Designing a nanobody against a MoaD/ThiS family protein

The surface this nanobody covers, on a MoaD/ThiS family protein from Paenibacillaceae, has two neighbouring parts. One is a largely hydrophobic stretch of strands leading into the target's C-terminal tail. The other is a short helix bearing a tryptophan, with acidic residues nearby. Every structure and binding effect described here comes from computation, not from experiment.

Target sequence: MRIEASVPGLLTDCTGGRAKFPLEADTLREALDRMFSDYPLLKRHVYNENGEVRKHVLLCYNKDNIDWLDDLDIPLRPGDKLFVMQLVSGG

Starting nanobody: QVQLQESGGGLVQPGGSLRLSCSASGSISDLNEMGWYRQALGKQRELVANIRSSGRTRYIDSVKGRFTISRDNAKNMVYLQMNSLKPEDTAVYFCNAIEFDIGDDNEVYEYWGQGTQVTVSS

Here is the predicted structure of the unmutated complex.
């Protein structure tokens, strides 16, 4: 399944200069694994050394923060999107 | 910008019930998450319950089966029904909302109410 991922403009240096890019995957877990395998510098901005998502970063699948999902082995559907999001402090 | 206002806190005996309400200054149907946090004296603020735009909910273990979060999009309200209250539930309860602004910067905005005191004592 081909889906679109996007990153904030400030992280495009980590993704080959592209704010939006395709991922080929069948599940959300596979999509996340592929994105961070393709873009290791992006992985370092998203995850700390303990493998946890950094405090001011959210990963969102469509409308959902993935931290609230019980299982990442969700089948992808056409039109699904994956977002790297930055939490804006104070607002 | 979304402004949140809690109501419904108060003093209640152990085993009692309260219903907290959170009103939003605008439509909540576009907010990605809403939830309730609490902060007891001398402690860090902690999640209590969260409800997503899909209607899915999550609770911390200590409140499961006793607390129910719900939303009414037509009234722009989120509620926390609290049953079988215990002294350990004593805290200031805060309404919280999360908004995704997908675009050039993929920003997440976080909104907080002022809080409402819940006190459970005999």
């Amino acid at each position: 399944m081909r889906i679109e991922a996007s990153v904030p403009g400030l992280l495009t240096d980590c993704t080959g200069g592209r704010a939006k890019f395709p991922l080929e995957a069948d599940t959300l877990r596979e999509a996340l694994d592929r994105m961070f395998s393709d873009y290791p510098l992006l992985k370092r901005h998203v995850y700390n050394e303990n493998g946890e998502v950094r405090k001011h970063v959210l990963l969102c699948y469509n409308k959902d923060n993935i931290d609230w999902l019980d299982d990442l082995d969700i089948p992808l559907r056409p039109g699904d999107k994956l977002f790297v999001m930055q939490l804006v402090s104070g607002g | 910008q979304v402004q949140l206002q809690e109501s419904g806190g108060g003093l209640v005996q152990p085993g009692g019930s309260l219903r907290l309400s959170c009103s939003a200054s605008g439509s909540i149907s576009d907010l990605n998450e809403m939830g309730w946090y609490r902060q007891a004296l001398g402690k860090q603020r902690e999640l209590v319950a969260n409800i997503r735009s899909s209607g899915r909910t999550r609770y911390i273990d200590s409140v499961k089966g006793r607390f129910t979060i719900s939303r009414d999009n037509a009234k722009n309200m989120v509620y926390l029904q609290m049953n079988s209250l215990k002294p350990e539930d004593t805290a200031v309860y805060f309404c919280n909302a999360i908004e995704f602004d997908i675009g050039d910067d993929n920003e997440v905005y976080e909104y907080w109410g002022q809080g409402t005191q819940v006190t459970v004592s005999s």

Residues are numbered sequentially along each chain, not by an antibody scheme. At the start, the binder's CDR3 covers the strands: F100 and I102 rest on target M85 and its neighbours, while N106 and V108 pair backbone to backbone with target Q86 and V88. The binder's E33, L47, N50 and R58 surround target W68. All mutations are in the binder, and each trial is compared with the baseline, the best design so far.

Is predicted binding worse or better with I102L? Neither; it is about the same. Leucine lies against target F83 and M85 just as isoleucine does, which suggests that this greasy patch accepts either shape. The starting design remains the baseline.

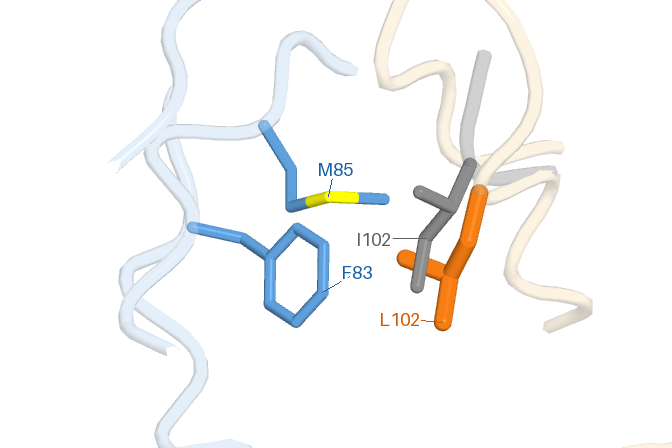
I102L beside target F83 and M85, with the old side chain in gray, the new one in orange and target residues in blue. Only one of the repeated predictions is pictured each time, with dashes for its possible hydrogen bonds; only those that persist from model to model count as bonds in the text.

Would V108T make the binder better? Probably not; its predicted binding looks worse. Valine nestles among target L58, M85, Q86 and L87, and its backbone hydrogen bonds to Q86 and V88. With threonine, no reliable pose emerges, so the new contacts are unknown. The side chains are similar in shape, so a plausible cause is the cost of burying a hydroxyl in place of a methyl group. Valine stays.

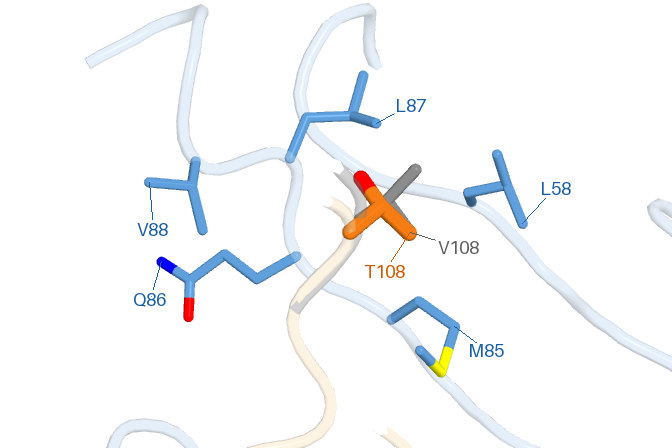
V108T with target L58, M85, Q86, L87 and V88.

Does predicted binding rise after E107S? No, it stays flat. Glutamate leans on target V88, whereas serine only grazes M85, Q86 and V88. The long acidic side chain seems to contribute little, and the baseline is unchanged.

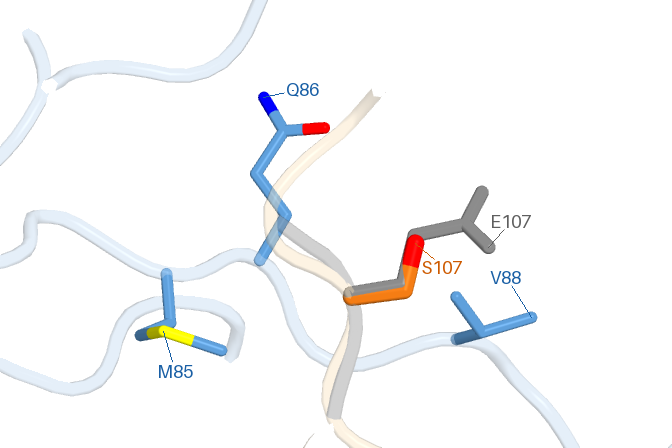
E107S with target M85, Q86 and V88.

Does S53G leave the predicted affinity intact? Yes, it is essentially intact. This CDR2 serine only brushes target K63, and glycine makes no lasting contact, so there is apparently little to lose. The mutation is not kept.

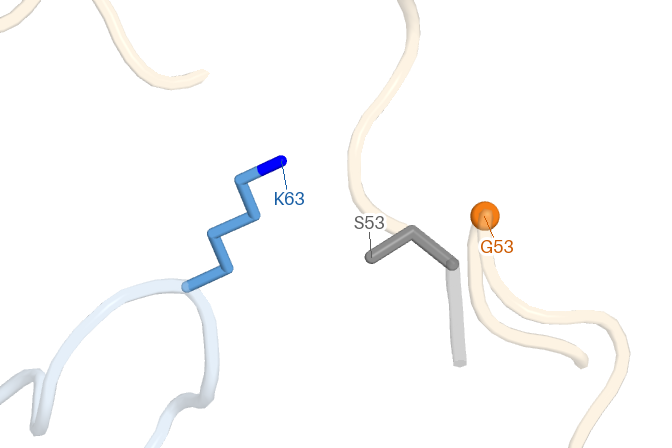
S53G near target K63.

What is the likely effect of R56K/R58K/I102F? Likely a gain in binding. In CDR2, position 56 loses its faint touch on target L69 and D70. K58 keeps arginine's contact with W68 and salt bridge to D70, but not its hydrogen bond to the W68 backbone. In CDR3, F102 covers the same F83 and M85 as isoleucine. Elsewhere, binder E33 settles against W68 and F100 leaves K63. An aromatic ring may fill the hydrophobic patch more fully, but no single mutation can be credited. All three enter the baseline.

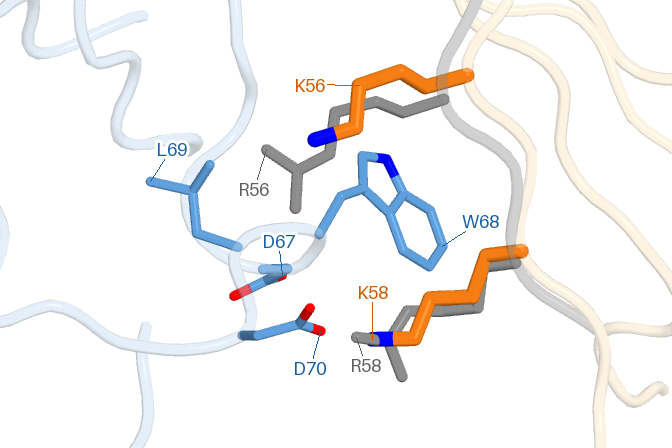
R58K and R56K with target D67, W68, L69 and D70.

What is the predicted effect of N32Y/K58R/D105F on binding? Neutral. Where asparagine in CDR1 only skims target K63, Y32 lies against D64, N65 and W68 and hydrogen bonds to the N65 backbone. R58 stays on W68 but pairs with D67 instead of D70. F105 gives up aspartate's backbone hydrogen bond to Q86 and merely brushes P8. Binder L47 also leaves W68, and F100 leaves M85. Gains and losses may cancel, and the set is not adopted.

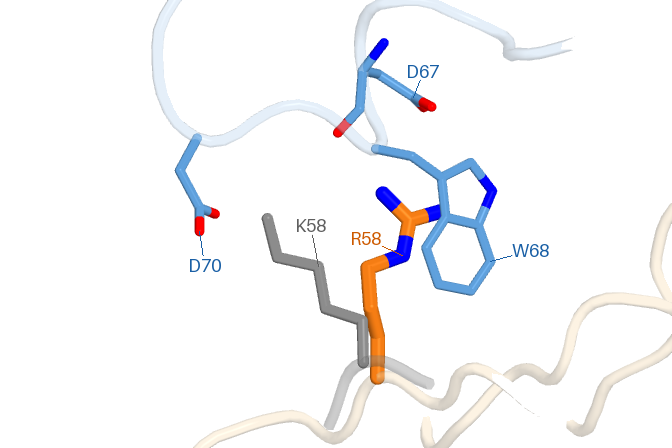
K58R with target D67, W68 and D70.

Is predicted binding worse or better with D105E? Neither; it hardly changes. Both residues make the same backbone hydrogen bond to target Q86, and the longer side chain finds no new partner. The baseline keeps aspartate.

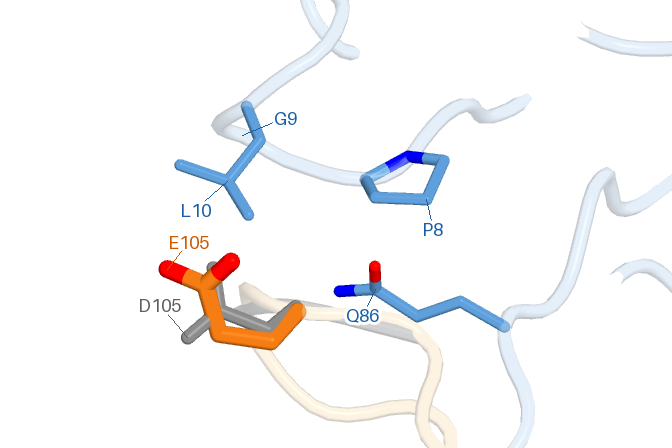
D105E with target P8, G9, L10 and Q86.

Would R52N make the binder better? Probably, yes; predicted binding improves. Asparagine touches target W68 as arginine does, but its CDR2 neighbours gain contacts. K56 now lies on W68 and hydrogen bonds to its backbone, and K58 reaches the backbone of D67, although framework L47 loses W68. A smaller, uncharged residue may let the lysines approach the helix more closely. R52N joins the baseline.

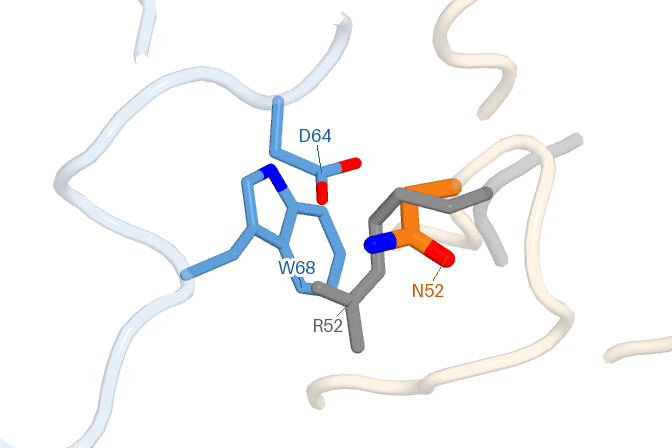
R52N with target D64 and W68.

Does predicted binding rise after Y109P? No, it stays flat. Tyrosine rests on target V88, while proline only grazes V88 and G90. Nearby, binder I98 meets L87, E110 pairs its backbone with V88, and V108 loses its packing against Q86. The loop seems able to compensate for the missing ring. The baseline stands.

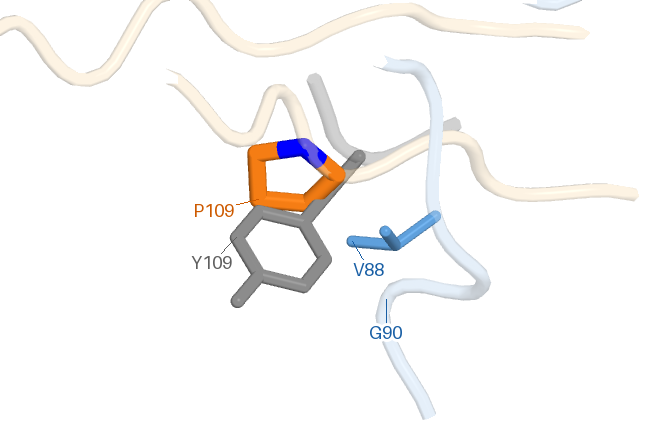
Y109P with target V88 and G90.

Does N52F leave the predicted affinity intact? No, it drops. Phenylalanine still touches target W68, but binder K56 no longer lies against that residue, and K58 loses its hydrogen bond to the D67 backbone. Both contacts arrived with asparagine, which supports the idea that bulk at 52 crowds the lysines. Asparagine stays.

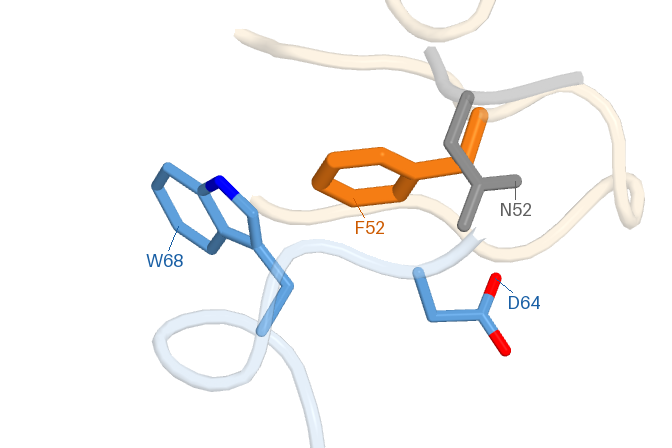
N52F with target D64 and W68.

What is the likely effect of N52M/N106I/E110A? Likely a large loss in binding. M52 keeps target W68 and adds D64, and A110 trades a slight touch on L87 for a backbone hydrogen bond with G90. I106 lies against S6, V7 and M85, but lacks asparagine's hydrogen bonds to S6 and to the backbones of V84 and Q86. Losing that network is a plausible cause, though the larger residue at 52 may also hurt, and this trial cannot separate the effects. None of the mutations is kept.

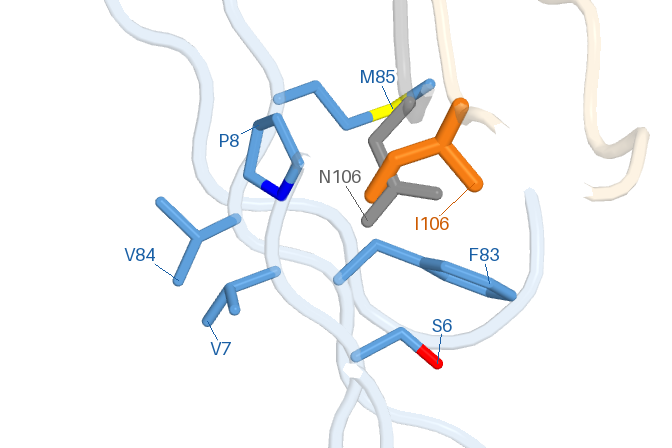
N106I with target S6, V7, P8, F83, V84 and M85.

What is the predicted effect of F100Y on binding? Positive. Tyrosine retains phenylalanine's contacts with target L58 and C60 and extends to N65, while binder F102 also comes to rest on C60. A ring with a polar tip seems to suit this border between hydrophobic and polar surface, although no new hydrogen bond appears. F100Y is carried forward.

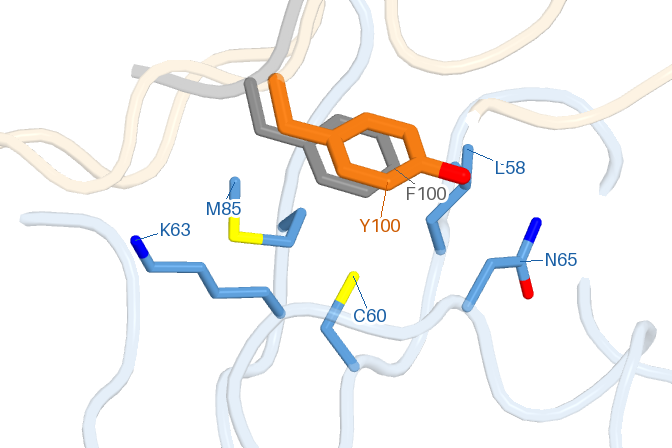
F100Y with target L58, C60, K63, N65 and M85.

Is predicted binding worse or better with Y100D? Worse. Aspartate abandons target L58, C60 and N65 and only just reaches K63. Binder V108 also loses its packing on L58 and Q86, and contacts gained elsewhere in CDR3 do not make up the difference. A short, charged side chain presumably cannot cover the surface that either aromatic ring covers. Tyrosine stays.

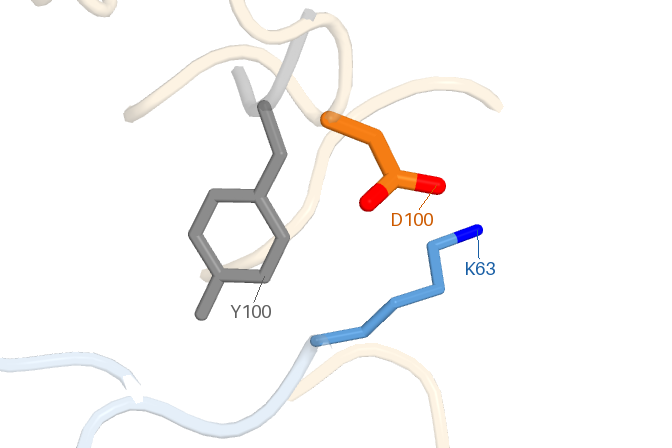
Y100D near target K63, with the old binder laid onto the new pose.

Would D105E make this newer baseline better? Probably not; predicted binding again looks unchanged. Here both acidic residues only skim target P8 and G9, so the extra length has little to act on. Aspartate remains.

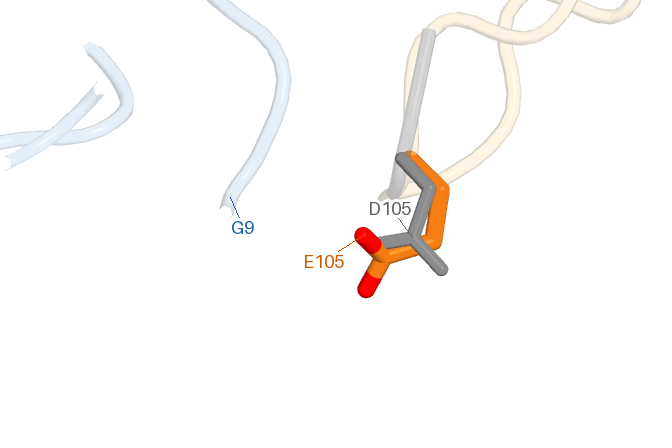
D105E near target G9.

Does predicted binding rise after E107L? No, it stays flat. Like serine earlier, leucine exchanges glutamate's contact with target V88 for glancing ones with M85, Q86 and V88, and binder V108 loses its packing against Q86. There seems to be no pocket here to reward a hydrophobic side chain, and the baseline holds.

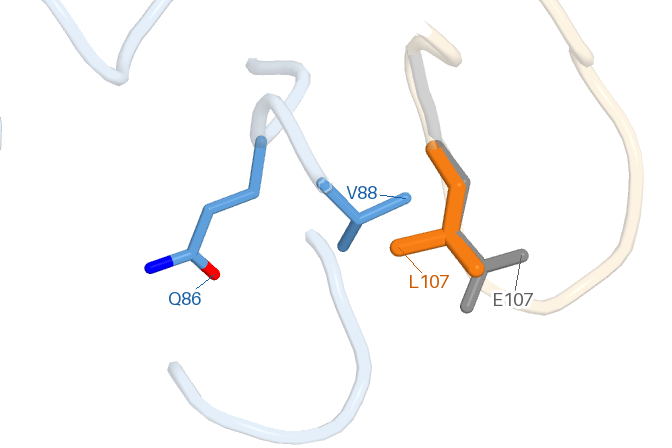
E107L with target Q86 and V88.

Does K58L/Y109G/E110K leave the predicted affinity intact? No, it drops sharply. L58 of the binder still touches target W68 but cannot make lysine's hydrogen bond to the D67 backbone. G109 keeps only a trace of tyrosine's contact with V88, and K110 rests on L87 as glutamate does. Removing a positive charge beside the acidic helix, loosening CDR3 with glycine and reversing the charge at 110 could each contribute. The set is discarded.

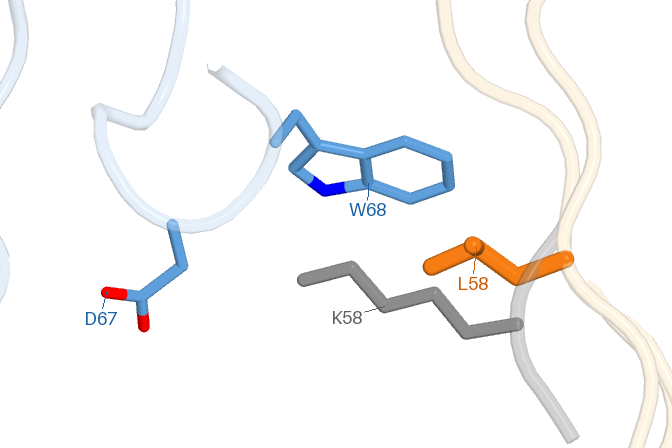
K58L with target D67 and W68.

What is the likely effect of M34V? Likely no real change in binding. Neither side chain at this CDR1 position is in lasting contact with the target, and methionine is retained.

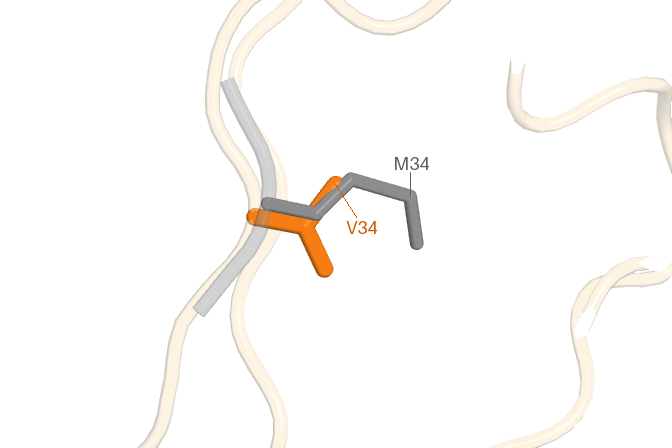
M34V, with no target residue close enough to be drawn.

The best design overall carries R52N/R56K/R58K/F100Y/I102F. It is predicted to bind far better than the starting nanobody, and its interface is modelled with confidence.

Final nanobody: QVQLQESGGGLVQPGGSLRLSCSASGSISDLNEMGWYRQALGKQRELVANINSSGKTKYIDSVKGRFTISRDNAKNMVYLQMNSLKPEDTAVYFCNAIEYDFGDDNEVYEYWGQGTQVTVSS

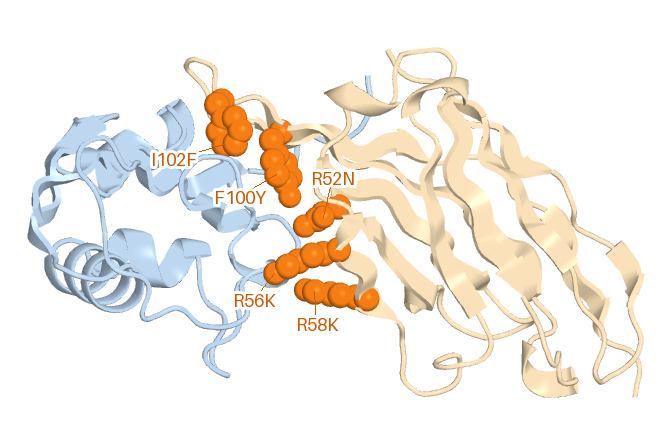
The whole final complex, with the target in pale blue, the binder in pale orange and the side chains that differ from the start as orange spheres.

Over the target's strands, the predictions favor an aromatic residue at binder position 100, preferably tyrosine, to cover L58, C60 and N65. They favor a hydrophobic residue at 102 against F83 and M85, with phenylalanine in the best design. Valine at 108 and asparagine at 106 hold CDR3 along the target's V84 to V88 stretch, though 106 is never changed alone.

Around target W68, the predictions favor a small polar residue at binder position 52, with E33, N50, K56 and K58 completing the contacts. Lysine or arginine at 58 can engage the acidic residues and backbone nearby. Binder positions 34, 53, 105, 107 and 109 tolerate the single mutations tried but gain nothing from them. The changes to avoid are a hydroxyl at 108, a short acid at 100 and bulk at 52. Hydrophobic replacements at 58 and 106 also call for caution, although the evidence against them comes only from combined mutations.